Target, thymidylate kinase from Pseudonocardiaceae: MADDYLTRGLWICVDGVEGVGKSTVARALASGSAAHLATEFSSAPFGRALEGAVRTAPHFIASSEVGQSLVFLGDFYEVYASEVAPLLAGGTTVISDRGYLSKYAYQEVVLTGALGDTAARGLLDAIFGHLPTPDLTLHLVASRNVLRERLVARDGECDDARLAFMAQAHRAALRRLVRAPDLRVTTIDADRSLDVVTAEAVHATTGLDRSTRRS

Starting binder, a nanobody: QVQLVETGGGLVQPGGSLRLSCTASGFSISKGWMNWVRQAPGKGLEWLSGIYGEEGDISYADSVKGRFTISRDNAKNTLYLQMNSLQPDDTAVYFCARGGFYYGGYSEENYKYWGQGTQVTVSS

This is the structural model for those sequences.
């Protein structure tokens, strides 16, 4: 009766704090399948400018916590609307490198500084309430020492305030998971080698593909 | 009008203790990021500790963990830093600051409000 050949694609998000290995895992998942890799920032001119500003001019985007948050969430919506949703509708699976959970968690930490916990979560729930939830969230977690090592290797430094922010973002992600039991989440210990982490991610996605497509 | 006023600095012998206070006006410390930061002579700013949101989540820099304790009294709108086992390299001007985080991490440029600072000197 239903035409199974027109089944929508699956939305899989690779989430976690910076330095946990998200991009490596996301690329491996996409290269090992017919999935599309969606990177963090949209390909629109706005997304390109935002990506550049994050790398080169962080003081530019720090003038208002609320303004900053809306800028990042607006671009996330652009990624979803212009890239993710059409591909899913066409039957293509999409791997997001930093998606739903990480975007919520990072912006909760930022917005709490301006609004307090309750107002920050209320605003984010309203914004995220207009997006579908991912079919699977791969939540990569790593210890403080592993994160410091990886960020020093990547960026040349990682101070304690940055690690404190990342710890807050991780706690915000855990709080979100408690409040949203309908999110399908696989938590992966990323202290181990990226080969092991990637193999677990592949395993989680393989089981999902067979079990979720009919729902 | 937003204002932060630190008190409690002074001269202390090595191994001693001090308690710093920061009284806020014009906003509630229970709803945002409150931080202690110090600047040693000739050095840059060093973040020490923060207390986050209504839940009161606490973080410390490795250099002070176990020796320093951040706390707050929301009814008095006052932030505290209990400093124990002080050593000469803890000599600095200590500031409390509101805010401090943005997408992708920490920046000193994100602290919206600063106190004038209070001097702590650890010397024989």

The site is largely helical, with hydrophobic target residues such as Phe72, Val109 and Phe165 among charged ones such as Glu65, Asp117, Arg171 and Arg175. The binder meets it with its three variable loops (CDR1 to CDR3) and part of its framework.

Numbering is sequential along each chain, and residues are the binder's unless marked as the target's. None of these binders has been made or tested; all structures and outcomes are computed.

## Candidate 1

Problem: Would Asp57→Ile make the binder better?

Solution: Probably not; it looks far worse. Asp57 in CDR2 forms salt bridges with target Arg171 and Arg175. Isoleucine cannot pair with these charges, which may explain why no reliable bound arrangement emerges.

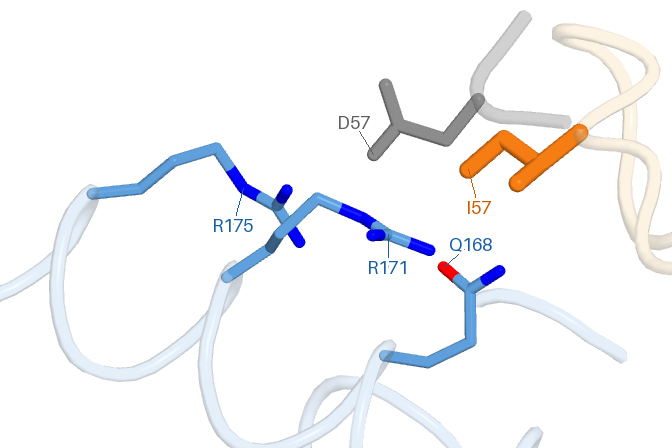
Asp57→Ile, old side chain gray and new orange, with target Gln168, Arg171 and Arg175 in blue. Here and below, any dashes link polar atoms that lie close in one sampled model; the text goes by what most predictions agree on, which may be fewer bonds.

## Candidate 2

Problem: Does the nanobody bind better with Glu54→Arg + Tyr103→Lys?

Solution: No, it is predicted to bind far worse. Glu54 in CDR2 lies against target Asp117, while Tyr103 in CDR3 hydrogen-bonds to target Glu40 and packs against target Val54, Phe72 and Tyr106. Lysine may replace that ring poorly, but the candidate's placement is uncertain and either mutation could be responsible.

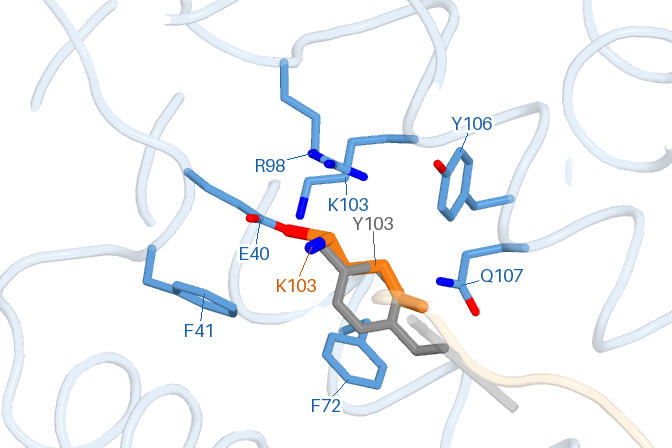
Tyr103→Lys with target Glu40, Phe72 and Tyr106.

## Candidate 3

Problem: What is the impact of Asp57→Gly + Gly105→Glu on binding strength?

Solution: Predicted strength decreases. Gly57 gives up both salt bridges and only grazes target Gln168. In CDR3, Gly105 brushes target Phe165, whereas glutamate finds no lasting partner. Candidate 1 suggests the lost bridges contribute.

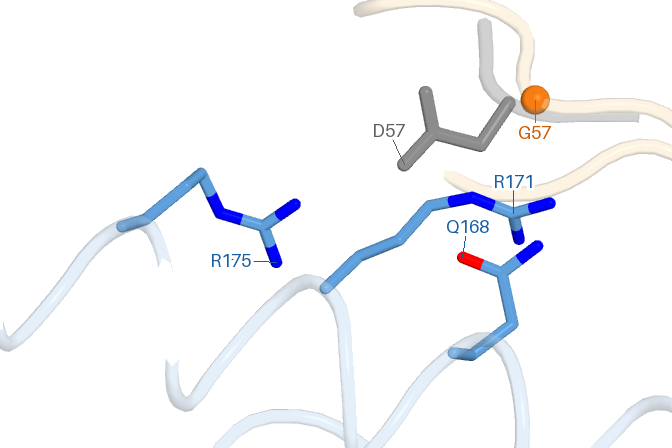
Asp57→Gly with target Gln168, Arg171 and Arg175.

## Candidate 4

Problem: Would Phe101→Lys + Glu109→Tyr disrupt binding?

Solution: Yes, modelled binding is severely disrupted. In CDR3, Phe101 rests on target Phe165 and Glu109 on target His59. Putting a charge against an aromatic surface may be costly, but the candidate cannot be placed reliably, and neither mutation is tried alone.

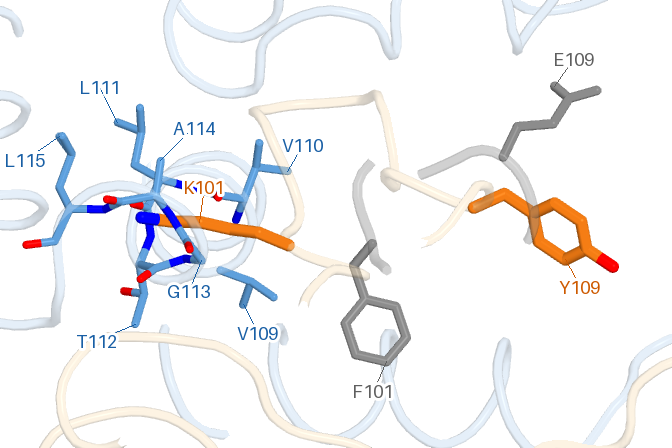
Phe101→Lys + Glu109→Tyr laid onto the earlier pose, with target Val109 through Leu115.

## Candidate 5

Problem: True or false: with Phe101→Ser, the nanobody no longer binds as well as the best design so far?

Solution: True, it is expected to bind less well. Small, polar serine hardly reaches target Phe165. Tyr102 also leaves target Pro58, and Tyr103 loses its hydrogen bonds to target Glu40 and Gln68, suggesting that a ring at 101 helps position CDR3.

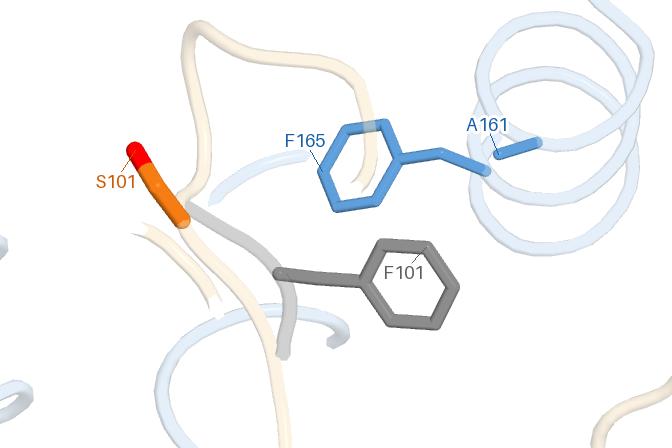
Phe101→Ser with target Ala161 and Phe165.

## Candidate 6

Problem: Where does Gly100→Met stand relative to the best design so far?

Solution: Ahead in predicted binding, and it is carried forward. Gly100 in CDR3 has no stable contact, whereas methionine lies along target Ala62 through Glu65, plausibly covering unused surface. Arg98 also gains a salt bridge to target Glu65, and Ser107 a hydrogen bond to target His59.

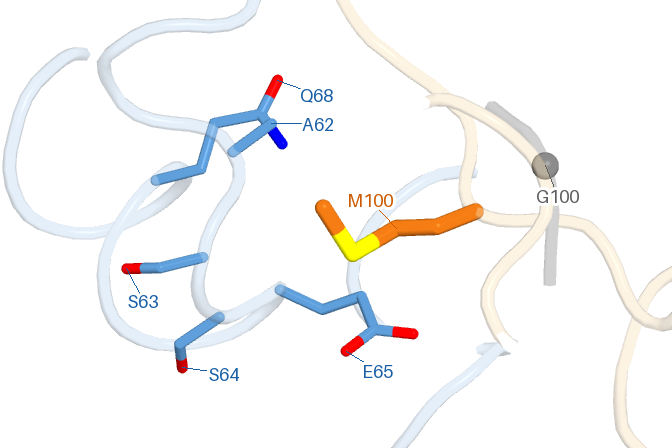
Gly100→Met with target Ala62, Ser63, Ser64 and Glu65.

## Candidate 7

Problem: Would Phe101→Tyr + Glu109→Pro make the binder better?

Solution: Probably, yes, and both are kept. In the Met100 design, Phe101 packs against target Val109, Val110 and Phe165. Tyrosine, a ring with an added hydroxyl, retains target Val110 and hydrogen-bonds to target Glu65. Position 109 trades target His59 for a light touch on target Asp159. The pose shifts too, so neither mutation can be credited alone.

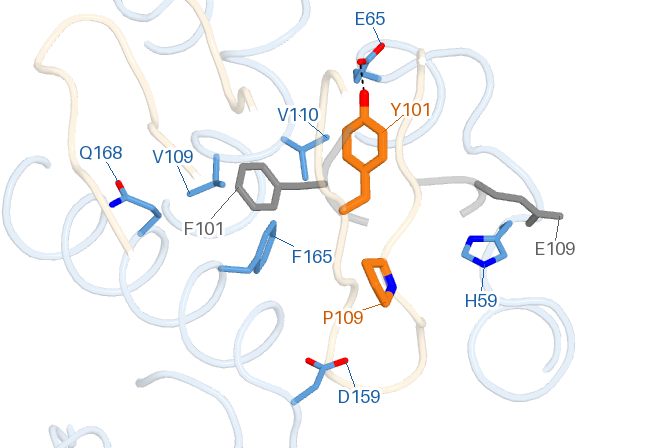
Phe101→Tyr + Glu109→Pro with target His59, Glu65, Val110, Asp159 and Phe165.

## Candidate 8

Problem: Does the nanobody bind better with Glu54→Arg?

Solution: No, computed binding is worse. Glu54 sits beside the like charge of target Asp117. Arginine makes a salt bridge there but approaches target Arg121, and Lys112 loses contact with target Glu65. One repulsion may simply replace another.

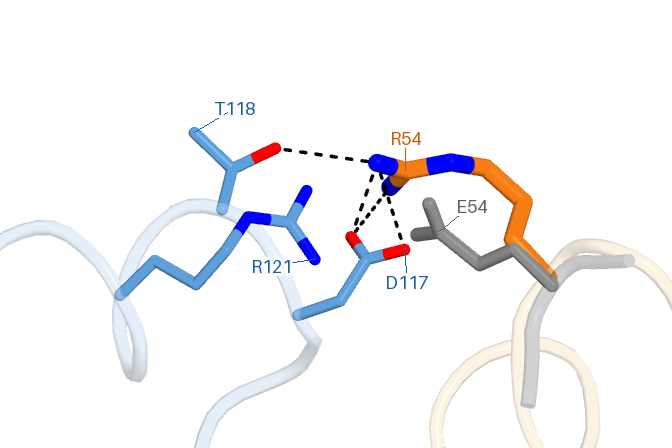
Glu54→Arg with target Asp117, Thr118 and Arg121.

## Candidate 9

Problem: How does Ser107→Ile affect binding strength?

Solution: Predicted strength falls sharply. Ser107 in CDR3 hydrogen-bonds to the backbone of target Pro58. Isoleucine loses that bond and packs against target Pro58, Ile61, Ala62 and Phe72 in a different pose. The added hydrophobic contact apparently cannot compensate for the rearrangement.

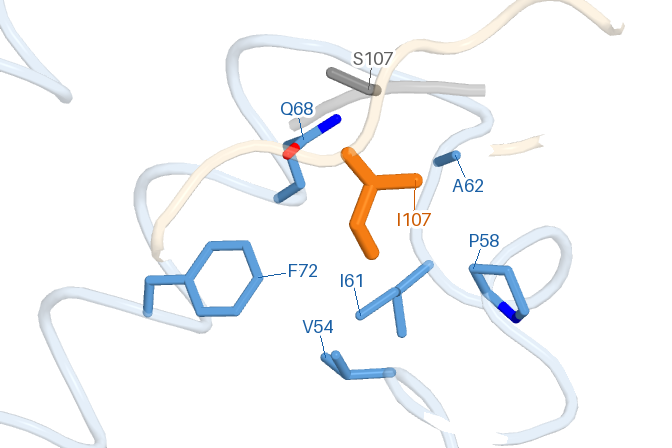
Ser107→Ile, the old binder laid onto the new pose, with target Pro58, Ile61, Ala62 and Phe72.

## Candidate 10

Problem: Would Met100→Gly disrupt binding?

Solution: Yes, modelled binding weakens. In the pose adopted since candidate 7, Met100 rests on target Ala161 and Phe165, and glycine loses both. Methionine thus outperforms glycine in two settings, perhaps because its flexible side chain adapts to either surface.

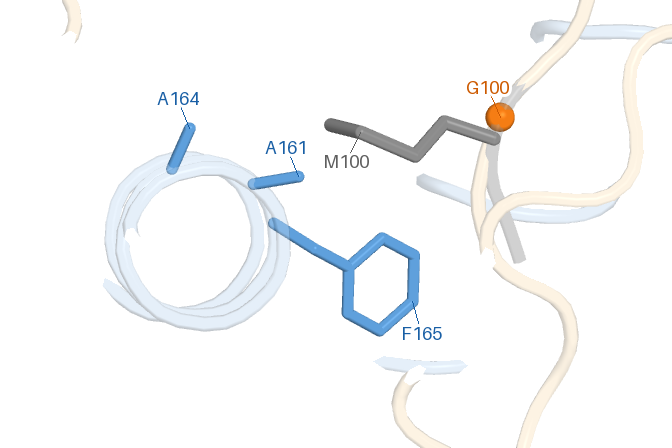
Met100→Gly with target Ala161, Ala164 and Phe165.

## Candidate 11

Problem: True or false: with Tyr102→Arg + Tyr111→Arg, binding falls short of the best design so far?

Solution: True, it is predicted to be far weaker. Tyr102 hydrogen-bonds to target Asp159 and Arg162 and packs against target Ala161, Arg162 and Phe165; arginine merely skims target Tyr106 and Phe165. Also in CDR3, position 111 loses a faint contact with target Ala161, and the pose shifts. Tyr102 seems the greater loss, though it is not changed alone.

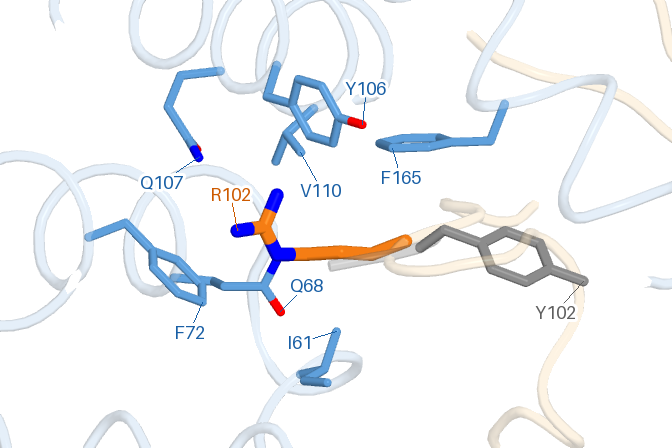
Tyr102→Arg with target Phe72, Tyr106 and Phe165.

## Candidate 12

Problem: Where does Gly32→Leu stand against the best design so far?

Solution: Ahead in computed binding, and it is retained. Gly32 in CDR1 grazes target Thr112 and Gly113, and leucine extends this light contact through target Gly116. The benefit may be indirect: Lys31 gains a backbone-to-backbone hydrogen bond with target Asp117, and Trp33 gains packing against target Val109 and Phe165.

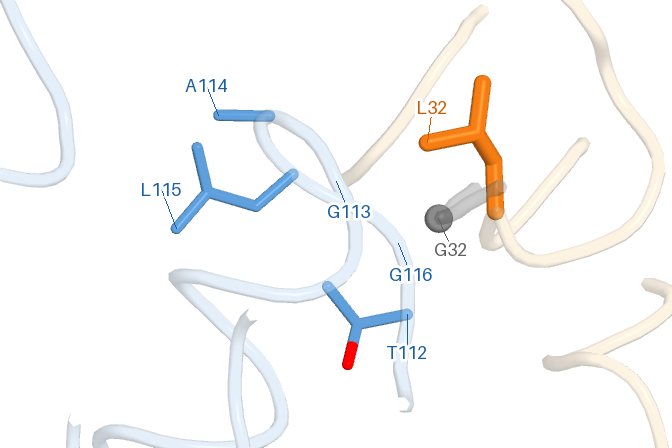
Gly32→Leu with target Thr112 through Gly116.

## Candidate 13

Problem: Would Leu32→Gly + Trp33→Arg improve the binder?

Solution: Probably not; it looks much worse. Trp33 covers target Val109, Ala164, Phe165 and Gln168, whereas arginine offers only a hydrogen bond to the last. Gly32 just brushes target Gly113, Lys31 loses its backbone bond, and the pose shifts. Undoing candidate 12 probably explains part of the drop, and losing the broad ring may add to it.

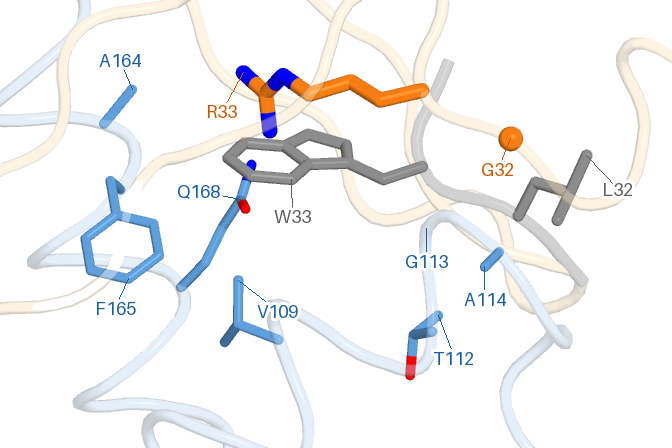
Leu32→Gly + Trp33→Arg with target Val109, Gly113, Phe165 and Gln168.

## Candidate 14

Problem: Does the nanobody bind better with Tyr52→Ser?

Solution: No, it is expected to bind far worse. Tyr52 in CDR2 packs against target Val109, Thr112 and Gln168 and hydrogen-bonds to that threonine. Serine keeps a hydroxyl but scarcely reaches target Gln168, so the ring's bulk and reach appear important.

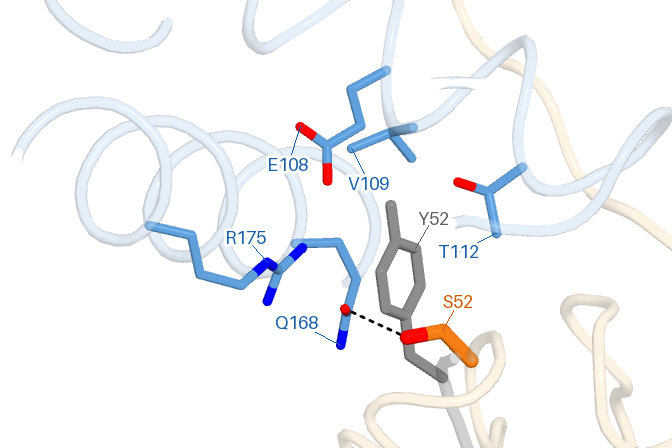
Tyr52→Ser with target Val109, Thr112 and Gln168.

## Candidate 15

Problem: What does Glu54→Asp do to binding strength?

Solution: Predicted strength drops steeply. The shorter aspartate keeps both the backbone hydrogen bond to target Asp117 and the like charge beside it, so its own contacts do not explain the drop. Elsewhere, Lys31 and Arg98 lose hydrogen bonds to target Asp117 and Gly113 respectively, and Met100 leaves target Ala161.

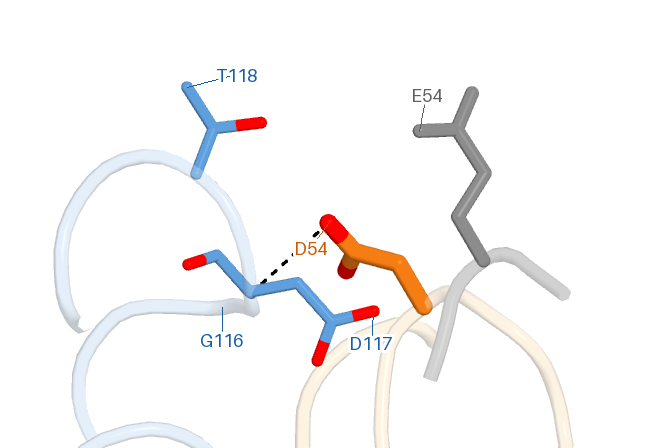
Glu54→Asp with target Gly116, Asp117 and Thr118.

## The resulting design

Candidate 12 is the overall best, predicted to bind far better than the start. It carries Gly32→Leu + Gly100→Met + Phe101→Tyr + Glu109→Pro.

Its sequence: QVQLVETGGGLVQPGGSLRLSCTASGFSISKLWMNWVRQAPGKGLEWLSGIYGEEGDISYADSVKGRFTISRDNAKNTLYLQMNSLQPDDTAVYFCARGMYYYGGYSEPNYKYWGQGTQVTVSS

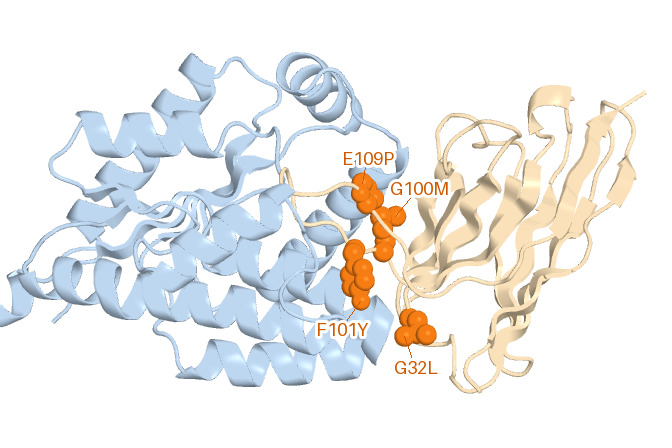
The final complex, target pale blue and binder pale orange, with side chains that differ from the start as orange spheres.

The predictions favor large aromatic or hydrophobic side chains over target Val109, Ala161, Phe165 and Gln168, supplied by Trp33, Tyr52, Met100 and Tyr102. They also favor leucine over glycine at 32, and the Tyr101 and Pro109 pair, with the tyrosine reaching target Glu65.

Among polar positions, they favor an acid at 57 facing target Arg171 and Arg175, glutamate over aspartate or arginine at 54, and serine over isoleucine at 107. Framework Trp47 adds packing and Asp62 pairs with target Arg144 and Arg148, though neither is varied here.

The changes to avoid, by these predictions, are shrinking interface rings, removing the acid at 57 and, on the evidence of paired mutations only, replacing aromatics with lysine or arginine.